This site on a DUF3127 domain-containing protein from the Chryseobacterium group poses a problem of mixed chemistry. Hydrophobic side chains lie among acidic and basic ones, spread over strands, loops and a short stretch of helix, so an antibody has to cover the greasy parts without stranding a charge away from water.

Target sequence: MKLKATIVDETSPDHNSVIVSFEGDKNKKHFEIKCDFNPYVHKMRKWDSWEFSITWDSEIYTDKKTGEKSYFTYLICQRAVEINSPYGKKD

Starting antibody Fv: VH: QVQLVQSGAEVKKPGSSVKVSCKASGGSFSDDEYSWVRQAPGQGLEYLGWIYPSNSVTKYNEKFKGRVTITADKSTSTAYMELSSLRSEDTAVYYCARGKTTLYGTSPMIYWGQGTMVTVSS VL: DVVMTQSPLSLPVTLGQPASISCRSSQSLRFSKRNNYLYWFQQRPGQSPRRLIYKGSNRDSGVPDRFSGSGSGTDFTLKISRVEAEDVGVYYCMQNNGGGATFGQGTKLEIK

The two are predicted to dock like this:
């Protein structure tokens, strides 16, 4: 699924996550996208607009004492394409 | 065919600096990432840092921050690692390694140079 | 900081027998169900390191299929199904999410 989003937090050379707000979200919710590349190295900067090819992944934790399950959902990006940037053209 | 050729062995005195070169051939130099890894005699591998030449972004292992400088020269397809304030504990083989990083994924340290022995002694 | 811990550190093996090397990370390396930020390297005596396995379980080109990587999250294993004389050397696991790397201590594989 391809979704357009604005990066809403600074990217870092220390991890492959980017925090975004999706286009059309009137409530401007923030979502983490995990990437198979380092967003900072590729100049993915706060306030840039990108299109993300997204899939979902899940992780299940089962409490050993109660048997209660906790479900964690992750947004996974395999590819990103820049739409525009307020910082101008990149070299 | 990707190749990484490093500069020759060096003998240095404590307190001095060393600059090791890594000449890359094959592929696109600026579209790849270059990492530096060292190995003291009889010891394991220790990461120093990396550079992405396309935009000159670097990251250093905090252990060496302030002493290590990693640069790249796109015109000669050469990456460099400079280590300053040398101590006897810095005696090691220094390797460069070339990986790929794209908007489709990252694959680190695919190709390795032959290594450069740096000996620090008085 | 991510700490990578290998066991065993020394692994004597009889020719033709299987070998297994464990690597544990202080933090989850999971990218997705099938891919982790985990890599395996072989260093033969007197040689530069050579990458064997990328993203946890994928063999590099030219690596014999007797080598396999498995595991997810924090626990990973490199297996050699049938050890050959040319497999002598030191094996390292490494985490790398594209922004930096940490190596395990190494496992020295020797023929008994």
């Amino acid at each position: 699924m391809k979704l357009k989003a604005t990066i809403v937090d600074e990217t870092s050379p220390d991890h492959n996550s980017v925090i975004v707000s999706f286009e059309g979200d009137k409530n401007k919710k923030h979502f983490e996208i995990k990437c198979d590349f380092n967003p900072y190295v590729h100049k993915m900067r706060k306030w840039d607009s990108w299109e993300f090819s997204i899939t979902w992944d899940s992780e299940i934790y089962t409490d050993k004492k109660t048997g209660e399950k906790s479900y964690f959902t992750y947004l996974i990006c395999q590819r990103a394409v820049e739409i525009n940037s307020p910082y101008g053209k990149k070299d | 065919q990707v190749q990484l050729v490093q500069s020759g062995a060096e003998v240095k005195k404590p307190g001095s600096s060393v600059k090791v070169s890594c000449k890359a051939s094959g592929g696109s130099f600026s579209d790849d990432e270059y990492s530096w890894v060292r190995q003291a005699p009889g010891q394991g591998l220790e990461y120093l840092g990396w550079i992405y030449p396309s935009n000159s972004v670097t990251k250093y292992n905090e252990k060496f921050k302030g002493r290590v400088t990693i640069t790249a020269d796109k015109s000669t397809s050469t990456a460099y690692m400079e280590l300053s304030s040398l101590r006897s504990e810095d005696t090691a083989v220094y390797y460069c390694a070339r990986g790929k990083t794209t908007l489709y994924g990252t694959s680190p340290m695919i190709y390795w140079g032959q290594g450069t022995m740096v000996t620090v002694s008085s | 900081d991510v700490v990578m811990t290998q066991s065993p550190l020394s692994l004597p093996v009889t020719l033709g027998q299987p070998a297994s090397i464990s690597c544990r990370s202080s933090q989850s390396l999971r990218f997705s169900k099938r891919n982790n930020y985990l890599y395996w390297f072989q260093q033969r005596p007197g040689q530069s390191p050579r990458r064997l396995i990328y993203k946890g379980s994928n063999r590099d080109s030219g690596v014999p299929d007797r080598f396999s990587g498995s595991g997810s999250g924090t626990d990973f294993t490199l297996k050699i199904s049938r050890v050959e004389a040319e497999d002598v050397g030191v094996y390292y696991c490494m985490q790398n999410n594209g922004g930096g790397a940490t190596f395990g201590q190494g496992t020295k594989l020797e023929i008994k």

Residues are numbered sequentially along each chain. All structures and outcomes here come from computation, and none has been measured.

## Design 1: light-chain position 31

With light-chain Phe31 to Glu, predicted binding is far weaker than for the starting design. In CDR-L1, the phenyl ring rests against target Lys34, Cys35, Asp36 and Ile76. The glutamate variant cannot be placed reliably, probably because it gives up that nonpolar surface and brings a charge into a snug spot.

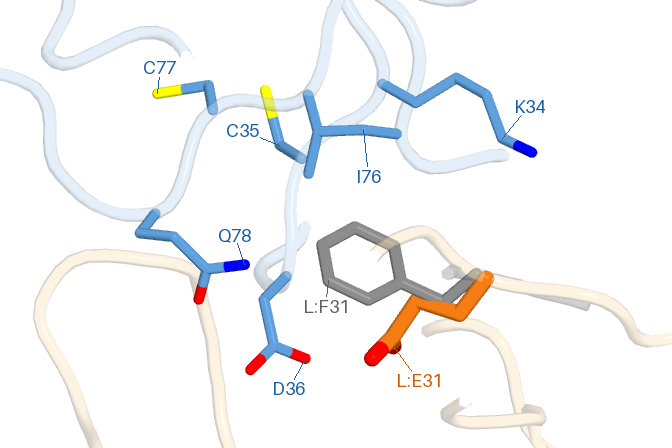
Light-chain Phe31 to Glu, overlaid on the earlier pose near target Lys34, Cys35, Asp36 and Ile76, with the old side chain gray, the new one orange and target residues blue. The close-ups each come from a single predicted structure, whose polar contacts are dashed; the discussion ignores those that don't recur across predictions.

## Design 2: heavy-chain position 103

For heavy-chain Leu103 to Asn, the computed affinity declines sharply. This CDR-H3 leucine nestles among the rings of target Phe37, His42 and Trp50. Asparagine is similar in size, but no clear binding mode emerges, suggesting that a polar amide suits this aromatic patch poorly.

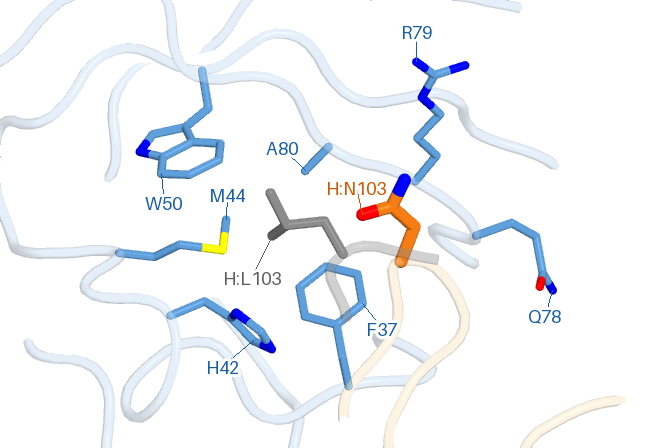
Heavy-chain Leu103 to Asn, overlaid on the earlier pose beside target Phe37, His42 and Trp50.

## Design 3: heavy-chain position 106

Heavy-chain Thr106 to Phe computes as unfavorable for binding. The CDR-H3 threonine pairs with target Asp36 through a hydrogen bond between their backbones. Phenylalanine has the same backbone groups, yet the docking becomes uncertain, so its bulk may prevent the close approach.

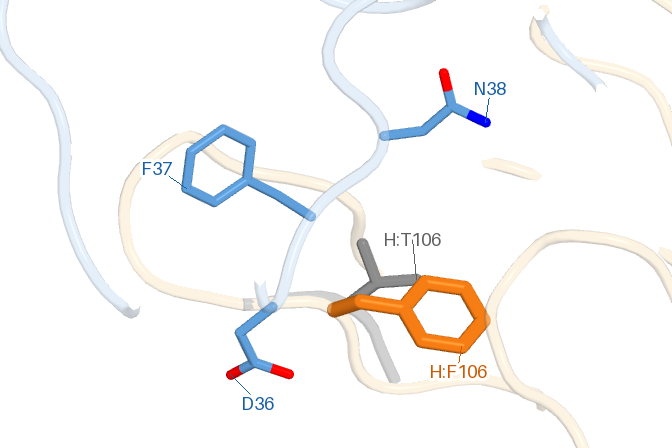
Heavy-chain Thr106 to Phe, with target Asp36, Phe37 and Asn38.

## Design 4: heavy-chain position 102

The substitution is heavy-chain Thr102 to Leu, and predicted binding suffers. This CDR-H3 threonine only grazes target Phe37 and His42, and the leucine variant has no dependable placement. Such slight contacts do not explain the loss.

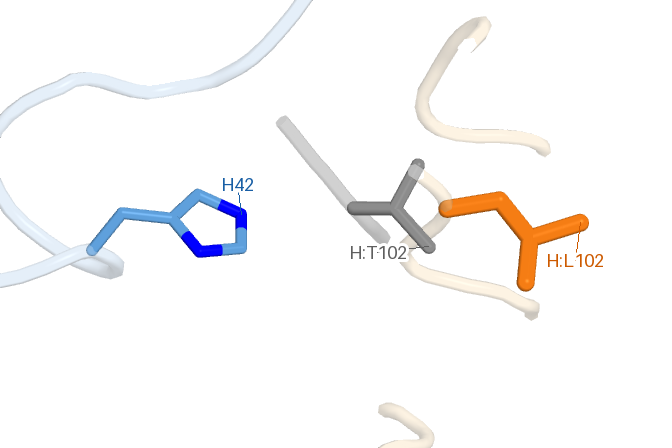
Heavy-chain Thr102 to Leu, overlaid on the earlier pose near target His42.

## Design 5: light-chain position 55

Bearing light-chain Lys55 to Ala, the antibody is expected to bind much less strongly. The CDR-L2 lysine forms a salt bridge with target Asp36. Alanine has neither the reach nor the charge, and the complex becomes poorly defined, which suggests that the ion pair helps hold it together.

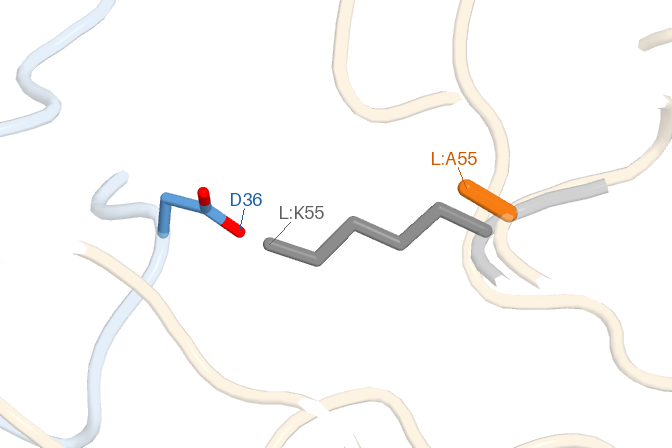
Light-chain Lys55 to Ala, with target Asp36.

## Design 6: light-chain position 31

Modelled binding for light-chain Phe31 to Lys is far weaker than for the start, still the best design so far. The ring's contacts with target Lys34 through Asp36 and Ile76 give way to an unresolved arrangement. Since both charges fare badly, the likely requirement is a broad nonpolar face.

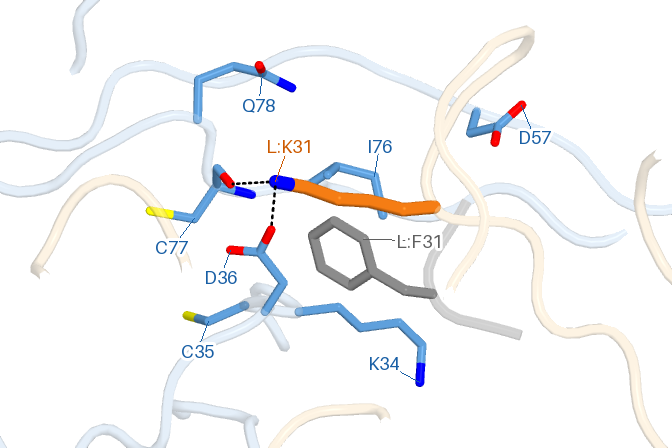
Light-chain Phe31 to Lys, among target Lys34, Asp36, Asp57 and Ile76.

## Design 7: heavy-chain 102 and light-chain 98

For heavy-chain Thr102 to Leu with light-chain Gly98 to Asp, predicted affinity falls steeply. The threonine skims target Phe37 and His42, while the CDR-L3 glycine brushes target Asn38 and Val41. The variant's own contacts cannot be read with confidence. Leucine alone costs less, so the aspartate probably adds harm, perhaps through crowding.

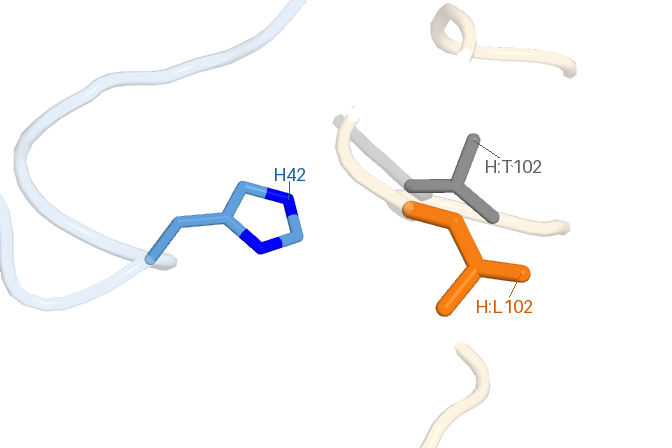
Heavy-chain Thr102 to Leu, next to target His42.

## Design 8: heavy-chain position 52

Heavy-chain Tyr52 to Thr computes as roughly neutral for binding. Both side chains lean on Val41 in the target's helix, so this CDR-H2 contact apparently does not need a ring. The substitution is not carried forward.

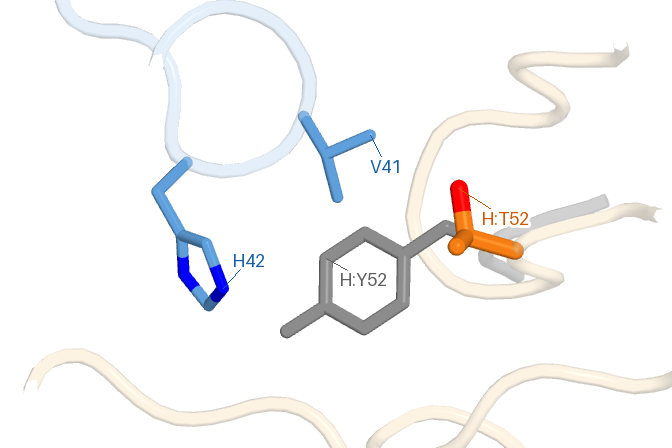
Heavy-chain Tyr52 to Thr, with target Val41 and His42.

## Design 9: heavy-chain position 52

The substitution is heavy-chain Tyr52 to Phe, with essentially no net effect on predicted binding. Phenylalanine keeps the contact with target Val41 and also reaches His42. The hydroxyl seems dispensable and the added contact of little value, and tyrosine stays.

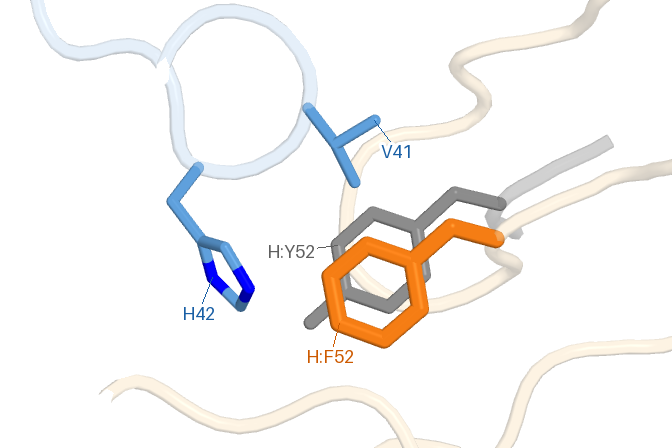
Heavy-chain Tyr52 to Phe, with target Val41 and His42.

## Design 10: heavy-chain 105 and light-chain 98

Carrying heavy-chain Gly105 to Asn and light-chain Gly98 to Gln, the antibody is predicted to bind far less strongly. The CDR-H3 glycine lightly meets target Asp36 and Phe37, as the CDR-L3 glycine does target Asn38 and Val41. No convincing complex forms with the replacements. Either site might lack room for a side chain or need glycine's backbone freedom.

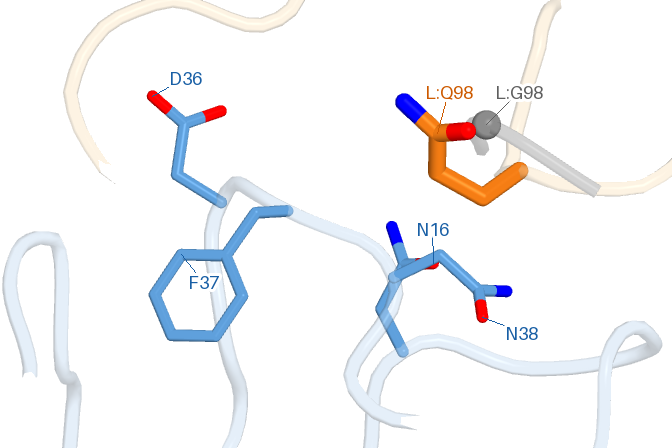
Light-chain Gly98 to Gln, near target Asn16, Asp36, Phe37 and Asn38.

## Design 11: heavy-chain 101 and light-chain 30

With heavy-chain Thr101 to Met and light-chain Arg30 to Tyr, computed binding is weaker than for the best design so far. The CDR-H3 threonine hydrogen-bonds to target His42. The CDR-L1 arginine makes a salt bridge with target Asp57 and hydrogen bonds with target Lys34 and Ser58. The variant's orientation is uncertain, and lost polar pairing at either site could be responsible.

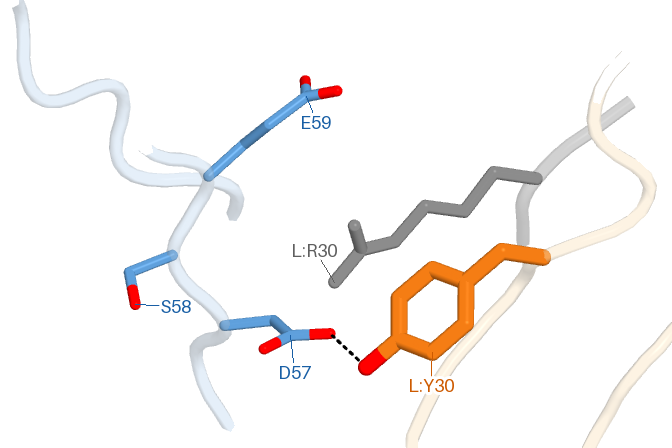
Light-chain Arg30 to Tyr, with target Asp57, Ser58 and Glu59.

## Design 12: light-chain position 37

For light-chain Tyr37 to Ala, the expected affinity declines. This CDR-L1 tyrosine hydrogen-bonds to the backbone of target Cys35. Alanine cannot span that distance, and the variant finds no settled position. The missing bond, the missing bulk or both may matter.

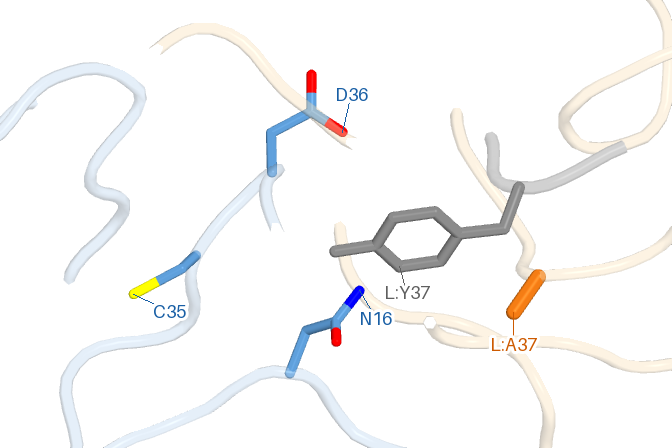
Light-chain Tyr37 to Ala, with target Asn16, Cys35 and Asp36.

## Design 13: heavy-chain positions 55 and 106

Heavy-chain Asn55 to Val together with heavy-chain Thr106 to Ser computes as favorable for binding. In CDR-H2, valine trades asparagine's hydrogen bond to the target Val41 backbone for nonpolar contact with that residue, and still lies against target Lys43. Serine keeps the backbone pairing with target Asp36 and adds a bond from its hydroxyl to the same residue's backbone. Either change could supply the gain, and both are carried forward.

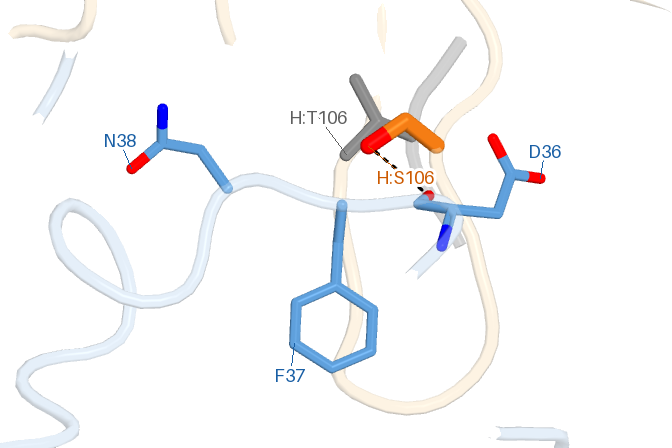
Heavy-chain Thr106 to Ser, with target Asp36, Phe37 and Asn38.

## Design 14: heavy-chain position 104

The substitution is heavy-chain Tyr104 to Glu, and predicted binding is enhanced. In the best design so far, this CDR-H3 tyrosine lies along target Arg79. Glutamate preserves that contact and adds a salt bridge to the guanidinium group, the likely source of the gain. It is retained.

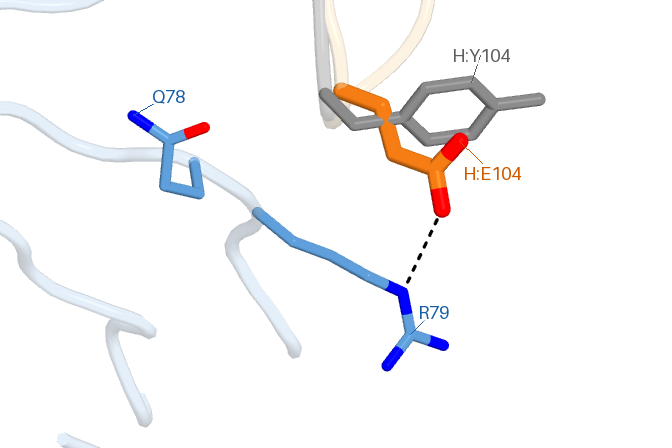
Heavy-chain Tyr104 to Glu, with target Gln78 and Arg79.

## Design 15: heavy-chain positions 104 and 106

Bearing heavy-chain Glu104 to Ile and Ser106 to Ala, the antibody is expected to bind much less strongly than design 14. Isoleucine cannot form the salt bridge to target Arg79, and alanine lacks the hydroxyl that bonds to the target Asp36 backbone. The resulting model is unreliable, and the two losses cannot be weighed separately.

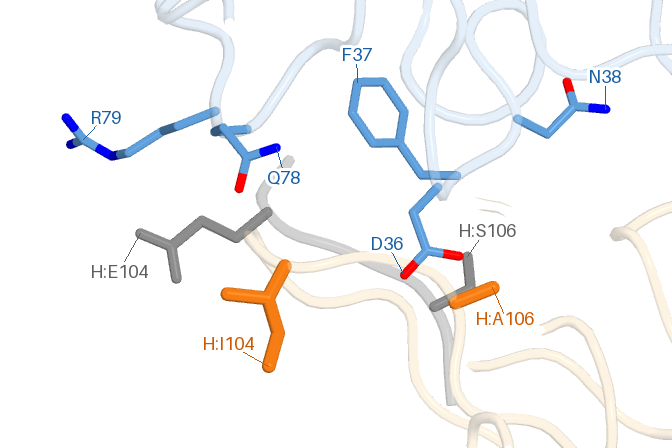
Heavy-chain Glu104 to Ile and Ser106 to Ala, overlaid on the earlier pose near target Asp36 and Arg79.

## Design 16: heavy-chain position 103

Predicted binding for heavy-chain Leu103 to Met is far below that of the best design so far. The leucine now fits against target Phe37, His42, Trp50 and Ala80, with a hydrogen bond between its backbone and that of Ala80. Methionine is also hydrophobic but yields no well-defined complex. Taken with the asparagine result, this suggests that the patch needs both nonpolar character and leucine's branched shape.

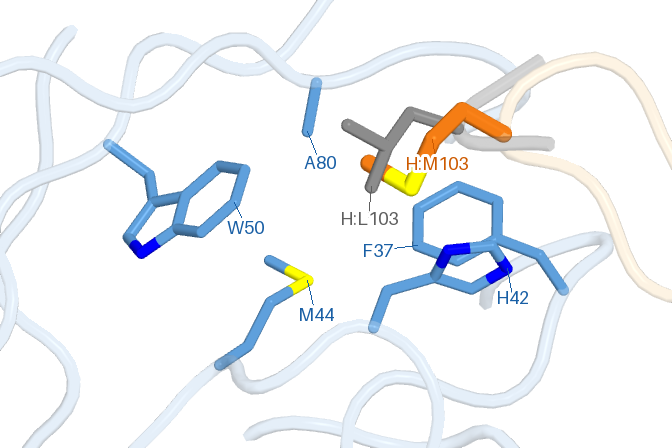
Heavy-chain Leu103 to Met, among target Phe37, His42, Met44, Trp50 and Ala80.

## Design 17: heavy-chain position 50

For heavy-chain Trp50 to Met, the computed affinity improves. In design 14, this CDR-H2 tryptophan makes only glancing contact with target Val41. Methionine has no persistent target contact, and light-chain Tyr37 loses its hydrogen bond to the target Cys35 backbone. The contacts therefore do not explain the gain, but the methionine is carried forward.

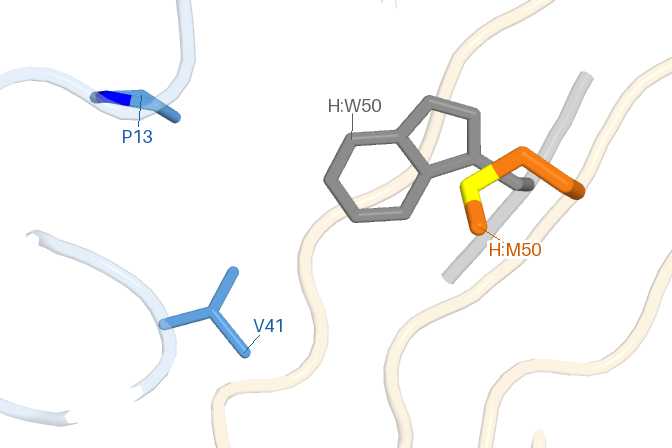
Heavy-chain Trp50 to Met, with target Pro13 and Val41.

## Design 18: heavy-chain 52 and light-chain 37

Heavy-chain Tyr52 to Val with light-chain Tyr37 to Asn computes as strongly unfavorable against design 17. The new valine still meets target Val41, and heavy-chain Val57 now does too. Light-chain Tyr37 skims target Asn16, Cys35 and Asp36, whereas asparagine skims only Asp36. These small changes hardly account for so large a drop. Earlier single substitutions point toward the light-chain ring, but neither change is tested alone, and neither is kept.

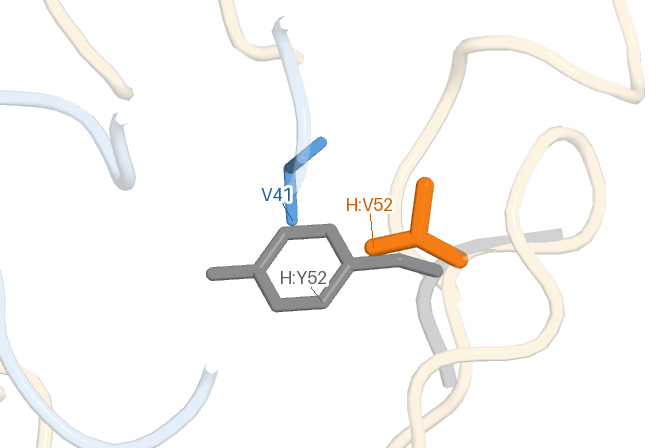
Heavy-chain Tyr52 to Val, beside target Val41.

## What the predictions favor

The best design overall is design 17, which carries heavy-chain Trp50 to Met, Asn55 to Val, Tyr104 to Glu and Thr106 to Ser. Its predicted binding is far better than that of the start, and its interface is modelled with moderate confidence.

Final sequence: VH: QVQLVQSGAEVKKPGSSVKVSCKASGGSFSDDEYSWVRQAPGQGLEYLGMIYPSVSVTKYNEKFKGRVTITADKSTSTAYMELSSLRSEDTAVYYCARGKTTLEGSSPMIYWGQGTMVTVSS VL: DVVMTQSPLSLPVTLGQPASISCRSSQSLRFSKRNNYLYWFQQRPGQSPRRLIYKGSNRDSGVPDRFSGSGSGTDFTLKISRVEAEDVGVYYCMQNNGGGATFGQGTKLEIK

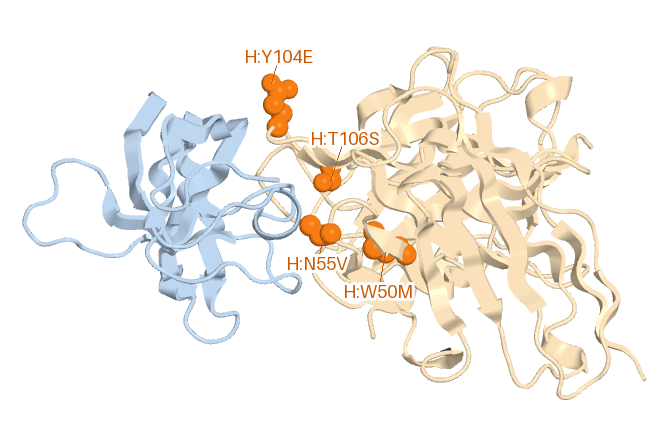
The whole final complex, with the target pale blue, the antibody pale orange and the side chains that differ from the start as orange spheres.

In the heavy chain, the predictions favor leucine at 103 against the target's aromatic patch, and an acid at 104 facing target Arg79. They also favor a small hydroxyl side chain at 106 beside the target Asp36 backbone and valine at 55 against target Val41 and Lys43, though these are supported only as a pair. Heavy-chain position 52 accepts Tyr, Phe or Thr, while methionine is preferred to tryptophan at heavy-chain 50 for reasons that remain unclear.

In the light chain, they favor a nonpolar ring at 31 over target Lys34 through Asp36 and Ile76, a positive charge at 55 for target Asp36, and tyrosine at 37. Light-chain Arg30, facing target Asp57 and Glu59, and heavy-chain Thr101, bonded to target His42, also seem worth keeping, although they are only replaced together.

The predictions argue against a charge at light-chain 31, a polar or unbranched replacement for heavy-chain Leu103, and larger hydrophobic side chains at heavy-chain 102 or 106. More tentatively, they favor leaving heavy-chain Gly105 and light-chain Gly98 without side chains.